Side-chain replacements in a minibinder against a bacterial DUF2283 protein

Target, a bacterial DUF2283 domain-containing protein: MKIEYDKEADALYIQLKEVRVFDNIDIEDGVTIDVDEKGHIIGIEILDATKKLSRESLSNIIIENLPIEKVETVTI

Starting binder, 73 residues: NEEEALLARFKDPDVRRDMEFFLAKIRRAESEEEAVEALAELRMIARNAGLGLEALPLMKYAHGLVDEVRRRQ

In silico complex, binder last:
Amino acid sequence: MKIEYDKEADALYIQLKEVRVFDNIDIEDGVTIDVDEKGHIIGIEILDATKKLSRESLSNIIIENLPIEKVETVTI
Amino acid sequence: NEEEALLARFKDPDVRRDMEFFLAKIRRAESEEEAVEALAELRMIARNAGLGLEALPLMKYAHGLVDEVRRRQ
Repeated sequence: MKIEYDKEADALYIQLKEVRVFDNIDIEDGVTIDVDEKGHIIGIEILDATKKLSRESLSNIIIENLPIEKVETVTI
Repeated sequence: NEEEALLARFKDPDVRRDMEFFLAKIRRAESEEEAVEALAELRMIARNAGLGLEALPLMKYAHGLVDEVRRRQ
């Protein structure tokens, strides 16, 4: 799973799978779900992320019971 | 201009041409529905071009164009 954020655009993408986008589904203004050919979710795009989620939600991640082997943080 | 700078991040000229086509389609849309459909096509092209982070500023810009269409309604 890859989480991408652009600070200037205030836009967030959560890549659940690295596969080709076949279609997308609008949930609400600025929130879109990407799907594969079978209709399975592969990504989530959130525009105006700090307004929709808050800065606290974007800067604080709590992970419970997920069997994580590796976490990498990259700042560009 | 801002649009040109955003598109320059995508090296494939066929990809850039397709993106320009849908951006123009958003600007010329006569309804929100038409603008949203063009935005959806642009999103698929950008995500499938494989640039990840580079697609986010473009999507924010294009969403702004859709907002302009909404204001004309």

The site spans several target strands and adjoining loops, mixing acidic residues (E4, D29, D34, E45) with aromatic and nonpolar ones (Y13, V21, L47). The binder meets it with helices 3 and 4. None of these binders has been made or tested, so structures and outcomes alike are computed. Each variant is compared with the parent sequence, the best design up to that point.

1. Problem: Binder R43, in helix 3, touches target T32 and forms salt bridges with target D34 and E45. Does R43T improve affinity? Solution: No, predicted affinity drops sharply. No reliable binding arrangement emerges, probably because short, neutral threonine cannot bridge the two acids.

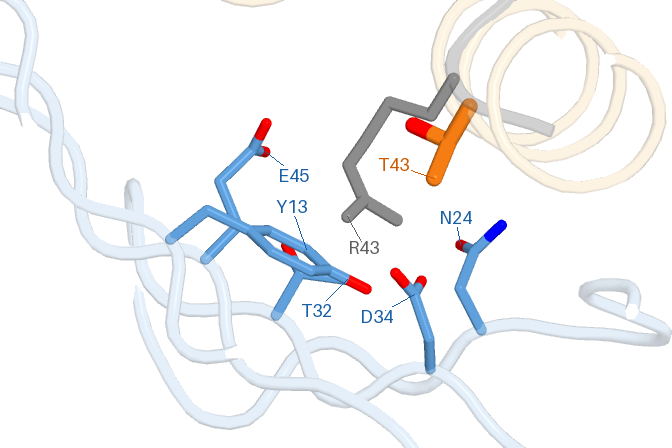
R43T overlaid on the parent's pose near target T32, D34 and E45, with the old side chain gray, the new one orange and target residues blue. Throughout, dashed lines are the polar contacts of just the one model drawn; some don't hold up in repeat predictions, and the text doesn't count them.

2. Problem: Binder M19, in helix 2, has no consistent target contact, while M44, in helix 3, rests against target D23. Are M19L and M44K together likely to hurt the interaction? Solution: No, they are predicted to help, and both are kept. L19 stays off the interface, K44 meets target V21 and F22, and binder L53 gains contact with target D6. Lysine may suit the acidic surroundings, but neither replacement can be credited alone.

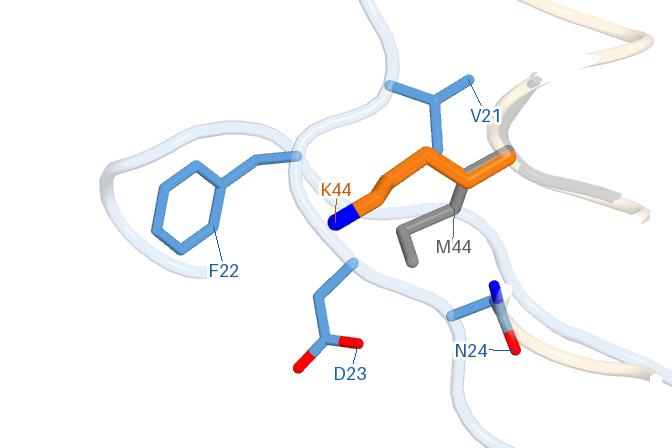
M44K beside target V21, F22, D23 and N24.

3. Problem: Binder R9, in helix 1, makes no lasting contact with the target. If R9K is the only difference from the parent sequence, does binding stay the same? Solution: No, predicted binding increases, and K9 is kept. It has no lasting target contact either, so the contacts do not explain the gain.

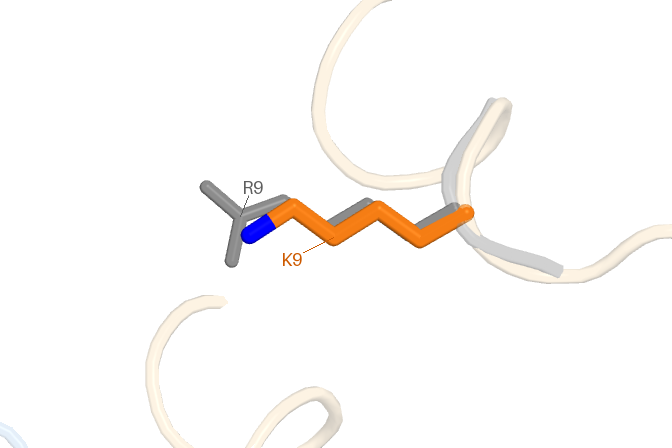
R9K, with no target residue near enough to draw.

4. Problem: Binder K44 touches target V21 and F22. Binder H63, in helix 4, hydrogen-bonds to target D29 and leans on target L47. Does K44E with H63Q help or hurt? Solution: It hurts predicted binding badly, and the binder cannot be placed with confidence. Reversing a charge near target D23 may cause repulsion, though glutamine could also contribute.

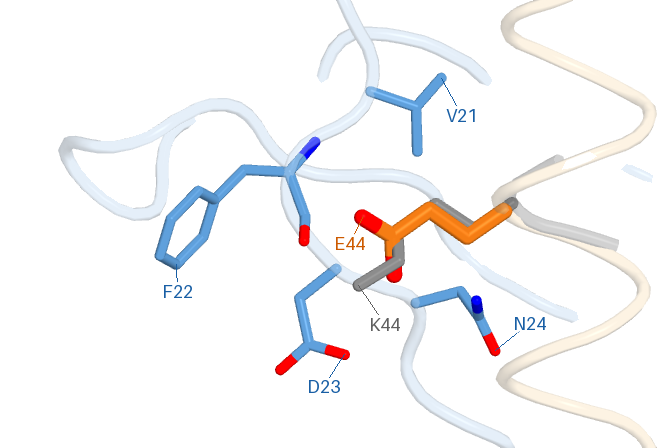
K44E beside target V21, F22, D23 and N24.

5. Problem: Binder L23, in helix 2, lacks a stable target contact, while A40, in helix 3, makes a backbone hydrogen bond to target N24. Would one expect the L23A, A40S variant to bind less well than the parent sequence? Solution: No, better binding is expected, and both replacements carry forward. A23 remains off the interface, and binder K44 shifts from target F22 to D23. S40 keeps the backbone bond and adds a side-chain hydrogen bond to target N24, a plausible benefit that cannot be separated from L23A.

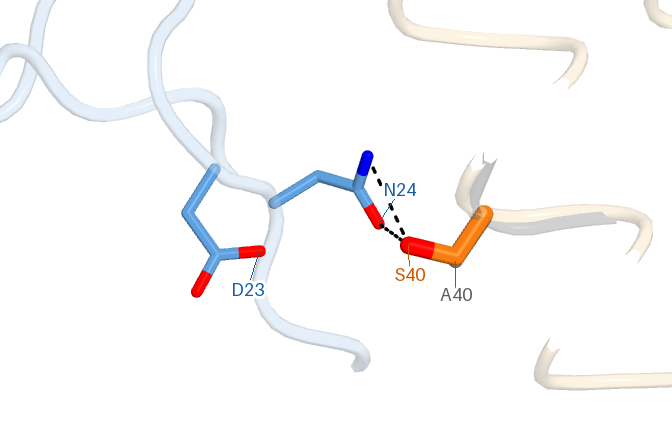
A40S next to target D23 and N24.

6. Problem: Binder H63 bonds to target D29 and touches target L47. Does H63Y improve affinity? Solution: No, computed affinity drops. Tyrosine keeps both interactions and also presses against target D29 and G30, but binder L56 loses target Y13. The larger ring may nudge helix 4 out of position.

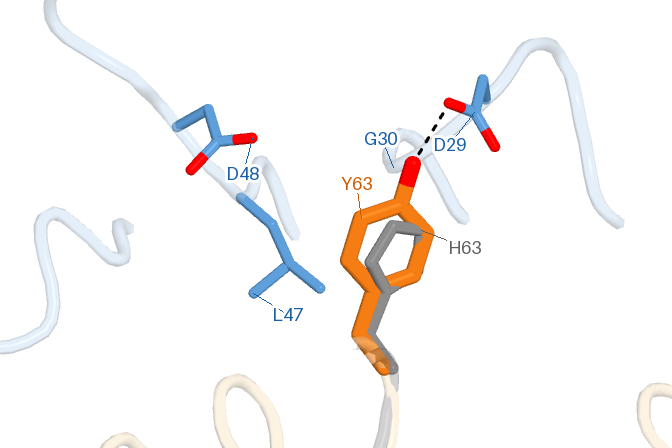
H63Y among target D29, G30, L47 and D48.

7. Problem: Binder R47, in helix 3, forms a salt bridge with target E4 and touches target Y13 and V21. Binder L56, in helix 4, nestles among target E4, Y5, D6, A11 and Y13. Are R47M and L56K likely to hurt the interaction? Solution: Yes, the predicted damage is large, leaving no dependable model of the complex. Methionine cannot form the salt bridge, and partly burying lysine's charge may add to the cost.

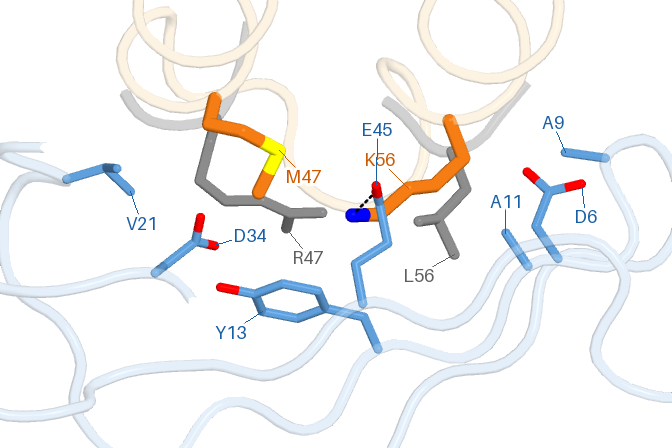
L56K and R47M with target D6, A11, Y13 and V21.

8. Problem: Binder K44 touches target D23, and binder H63 engages target D29 and L47. With only K44H and H63E changed, does binding stay the same? Solution: No, modelled binding decreases greatly. H44 hydrogen-bonds to the backbone of target V21, but E63 loses the bond to target D29, and binder R47 loses its salt bridge. Making the binder more negative probably suits this acidic site poorly.

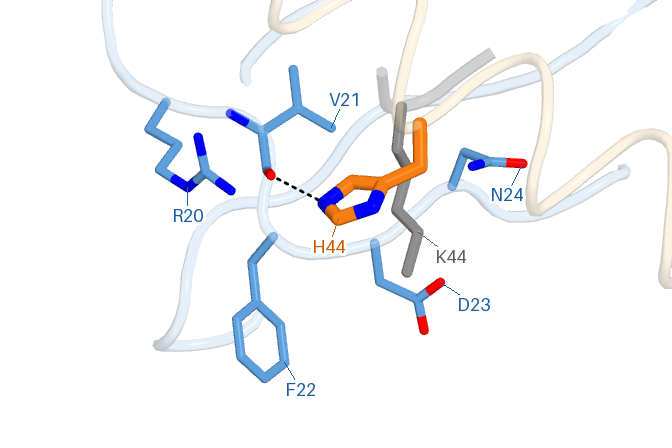
K44H alongside target R20 through N24.

9. Problem: Binder N48, in helix 3, touches target R20 and V21 and hydrogen-bonds to the latter's backbone. Binder L56 covers the patch around target A11 and Y13. Does N48Y with L56N help or hurt? Solution: It hurts severely in the prediction, and the binder's placement becomes uncertain. Tyrosine may be too bulky for the backbone bond, and asparagine too polar for leucine's patch.

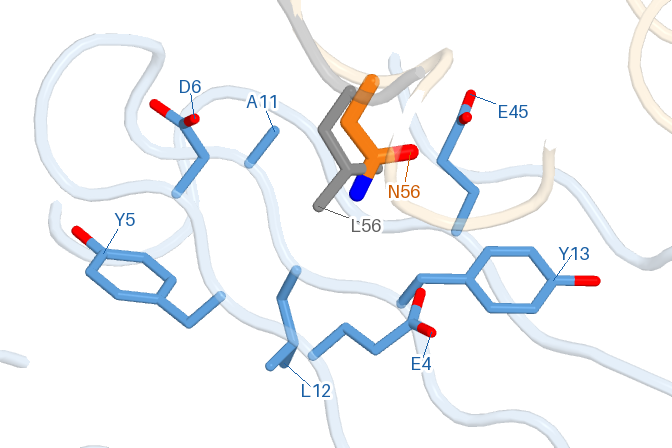
L56N overlaid on the parent's pose near target Y5, D6, A11 and Y13.

10. Problem: Binder G52, in the loop between helices 3 and 4, only grazes target E4. Would one expect the G52Y variant to bind less well? Solution: Yes, much weaker binding is expected. Tyrosine lies against target E4, while binder R47 loses target E4 and V21, and binder K44 loses target D23. The ring may displace the arginine, or the turn may need glycine's flexibility.

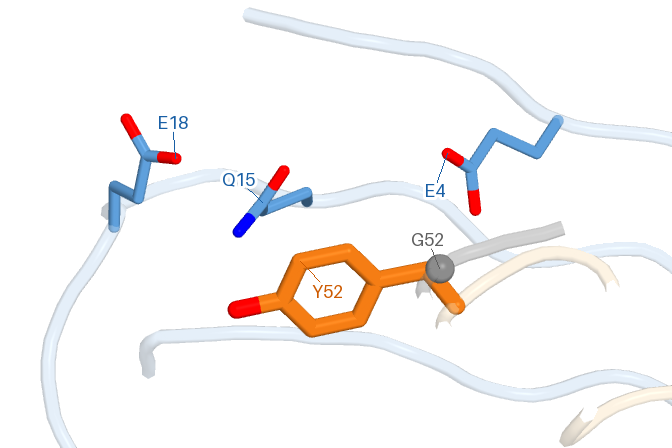
G52Y near target E4, Q15 and E18.

11. Problem: Binder M59, in helix 4, rests against target E45. Does M59Q improve affinity? Solution: No, predicted affinity falls. Glutamine touches the same residue, so the contacts offer no explanation. Methionine's flexible, nonpolar chain may simply fit better.

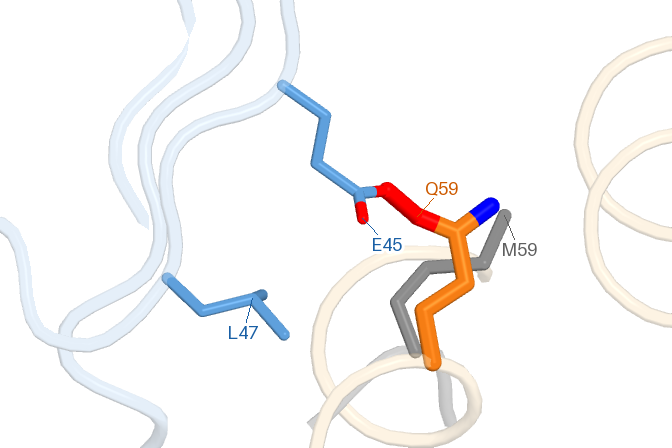
M59Q beside target E45 and L47.

12. Problem: Binder L53, early in helix 4, makes a backbone hydrogen bond to target E4 and touches target E4, Y5 and I76. Binder M59 touches target E45. Are L53P and M59F likely to hurt the interaction? Solution: Yes, a large loss is predicted. F59 still meets target E45, but P53 retains only its packing against target E4, and binder L56 loses target E4 and Y5. Proline's lack of a backbone NH may explain the lost bond, though phenylalanine's bulk could also matter.

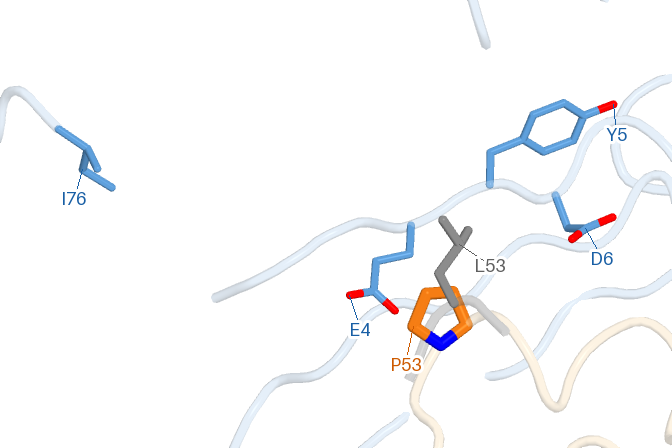
L53P with target E4, Y5, D6 and I76.

13. Problem: Binder S40 hydrogen-bonds to target N24, and binder N48 to the backbone of target V21. If S40A and N48S are the only differences, does binding stay the same? Solution: No, computed binding falls steeply. A40 keeps only its backbone bond, S48 scarcely reaches target R20 and V21, and binder R47 switches its salt bridge from target E4 to E45. Losing these side-chain hydrogen bonds probably loosens helix 3.

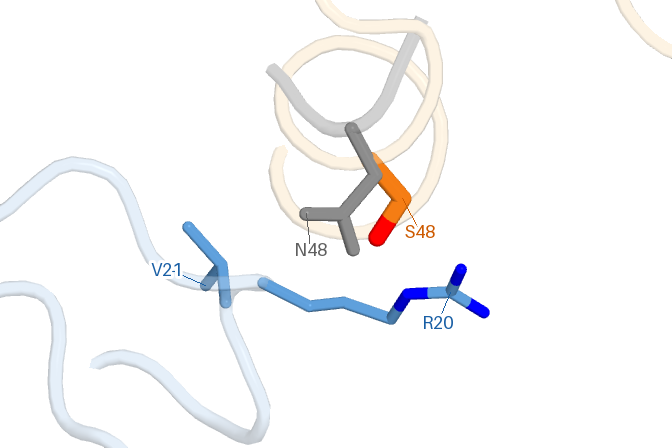
N48S next to target R20 and V21.

14. Problem: Binder R43 bridges target D34 and E45, while binder N48 lies against target R20 and V21. Does R43S with N48W help or hurt? Solution: It hurts predicted binding greatly, with no convincing docked arrangement. Judging from R43T, losing arginine may be enough, so tryptophan's share is unknown.

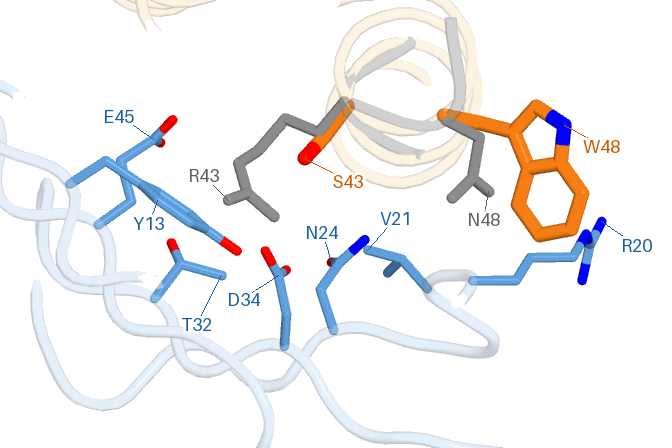
N48W and R43S overlaid on the parent's pose near target R20, V21, D34 and E45.

15. Problem: Binder R47 pairs with target E4, and binder H63 bonds to target D29. Would one expect the R47I, H63N variant to bind less well? Solution: Yes, far weaker binding is expected. I47 still touches target Y13 and V21, and N63 touches target L47, but both polar links vanish. Binder L53 and L56 also lose target E4. The remaining packing apparently cannot compensate.

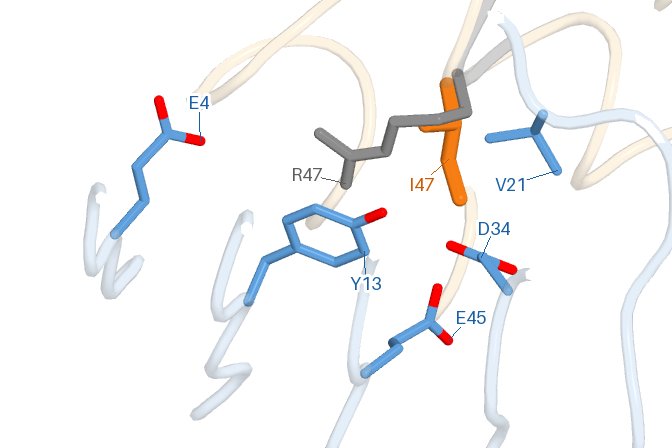
R47I near target E4, Y13 and V21.

16. Problem: Binder R47 contacts target E4, Y13 and V21, and binder H63 contacts target D29 and L47. Does R47M with H63R improve affinity? Solution: No, predicted affinity drops heavily. R63 forms a salt bridge with target D29, but M47 retains only target Y13, and binder L53 loses its backbone bond to target E4. The new charge pair seems unable to offset the losses around target E4.

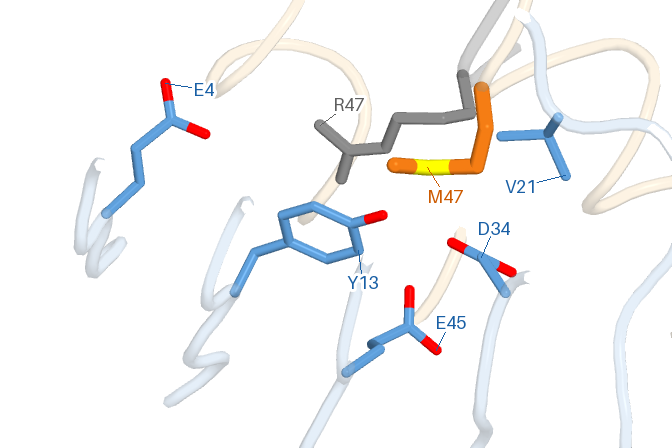
R47M near target E4, Y13 and V21.

The best design overall is variant 5, which carries R9K, M19L, L23A, A40S and M44K. It has a confidently modelled interface and is predicted to bind far better than the start.

Final sequence: NEEEALLAKFKDPDVRRDLEFFAAKIRRAESEEEAVEALSELRKIARNAGLGLEALPLMKYAHGLVDEVRRRQ

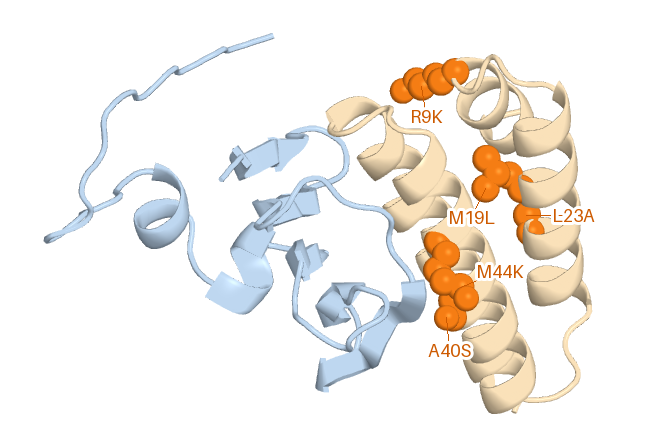
The final complex, with the target pale blue, the binder pale orange and side chains that differ from the start as orange spheres.

The predictions favor a binder that meets this target's acids with long, positive side chains. On helix 3, that means R43 for target D34 and E45, and R47 for target E4. They also favor compact hydrogen-bonding residues, S40 for target N24 and N48 for the target V21 backbone, with K44 beside target D23. Of these positions, only 43 is varied alone.

On helix 4, the predictions favor nonpolar L53 and L56 against the target surface around Y5 and Y13, methionine over glutamine at 59, and histidine over tyrosine at 63. Binder K60 and R70 add salt bridges to target D48 and D29, though neither is varied. The predictions argue against shortening binder R43 or placing a large ring at G52. Less certainly, because the evidence comes from paired replacements, they disfavor acids at binder positions 44 and 63, neutral residues at 47, proline at 53 and polar residues at 56.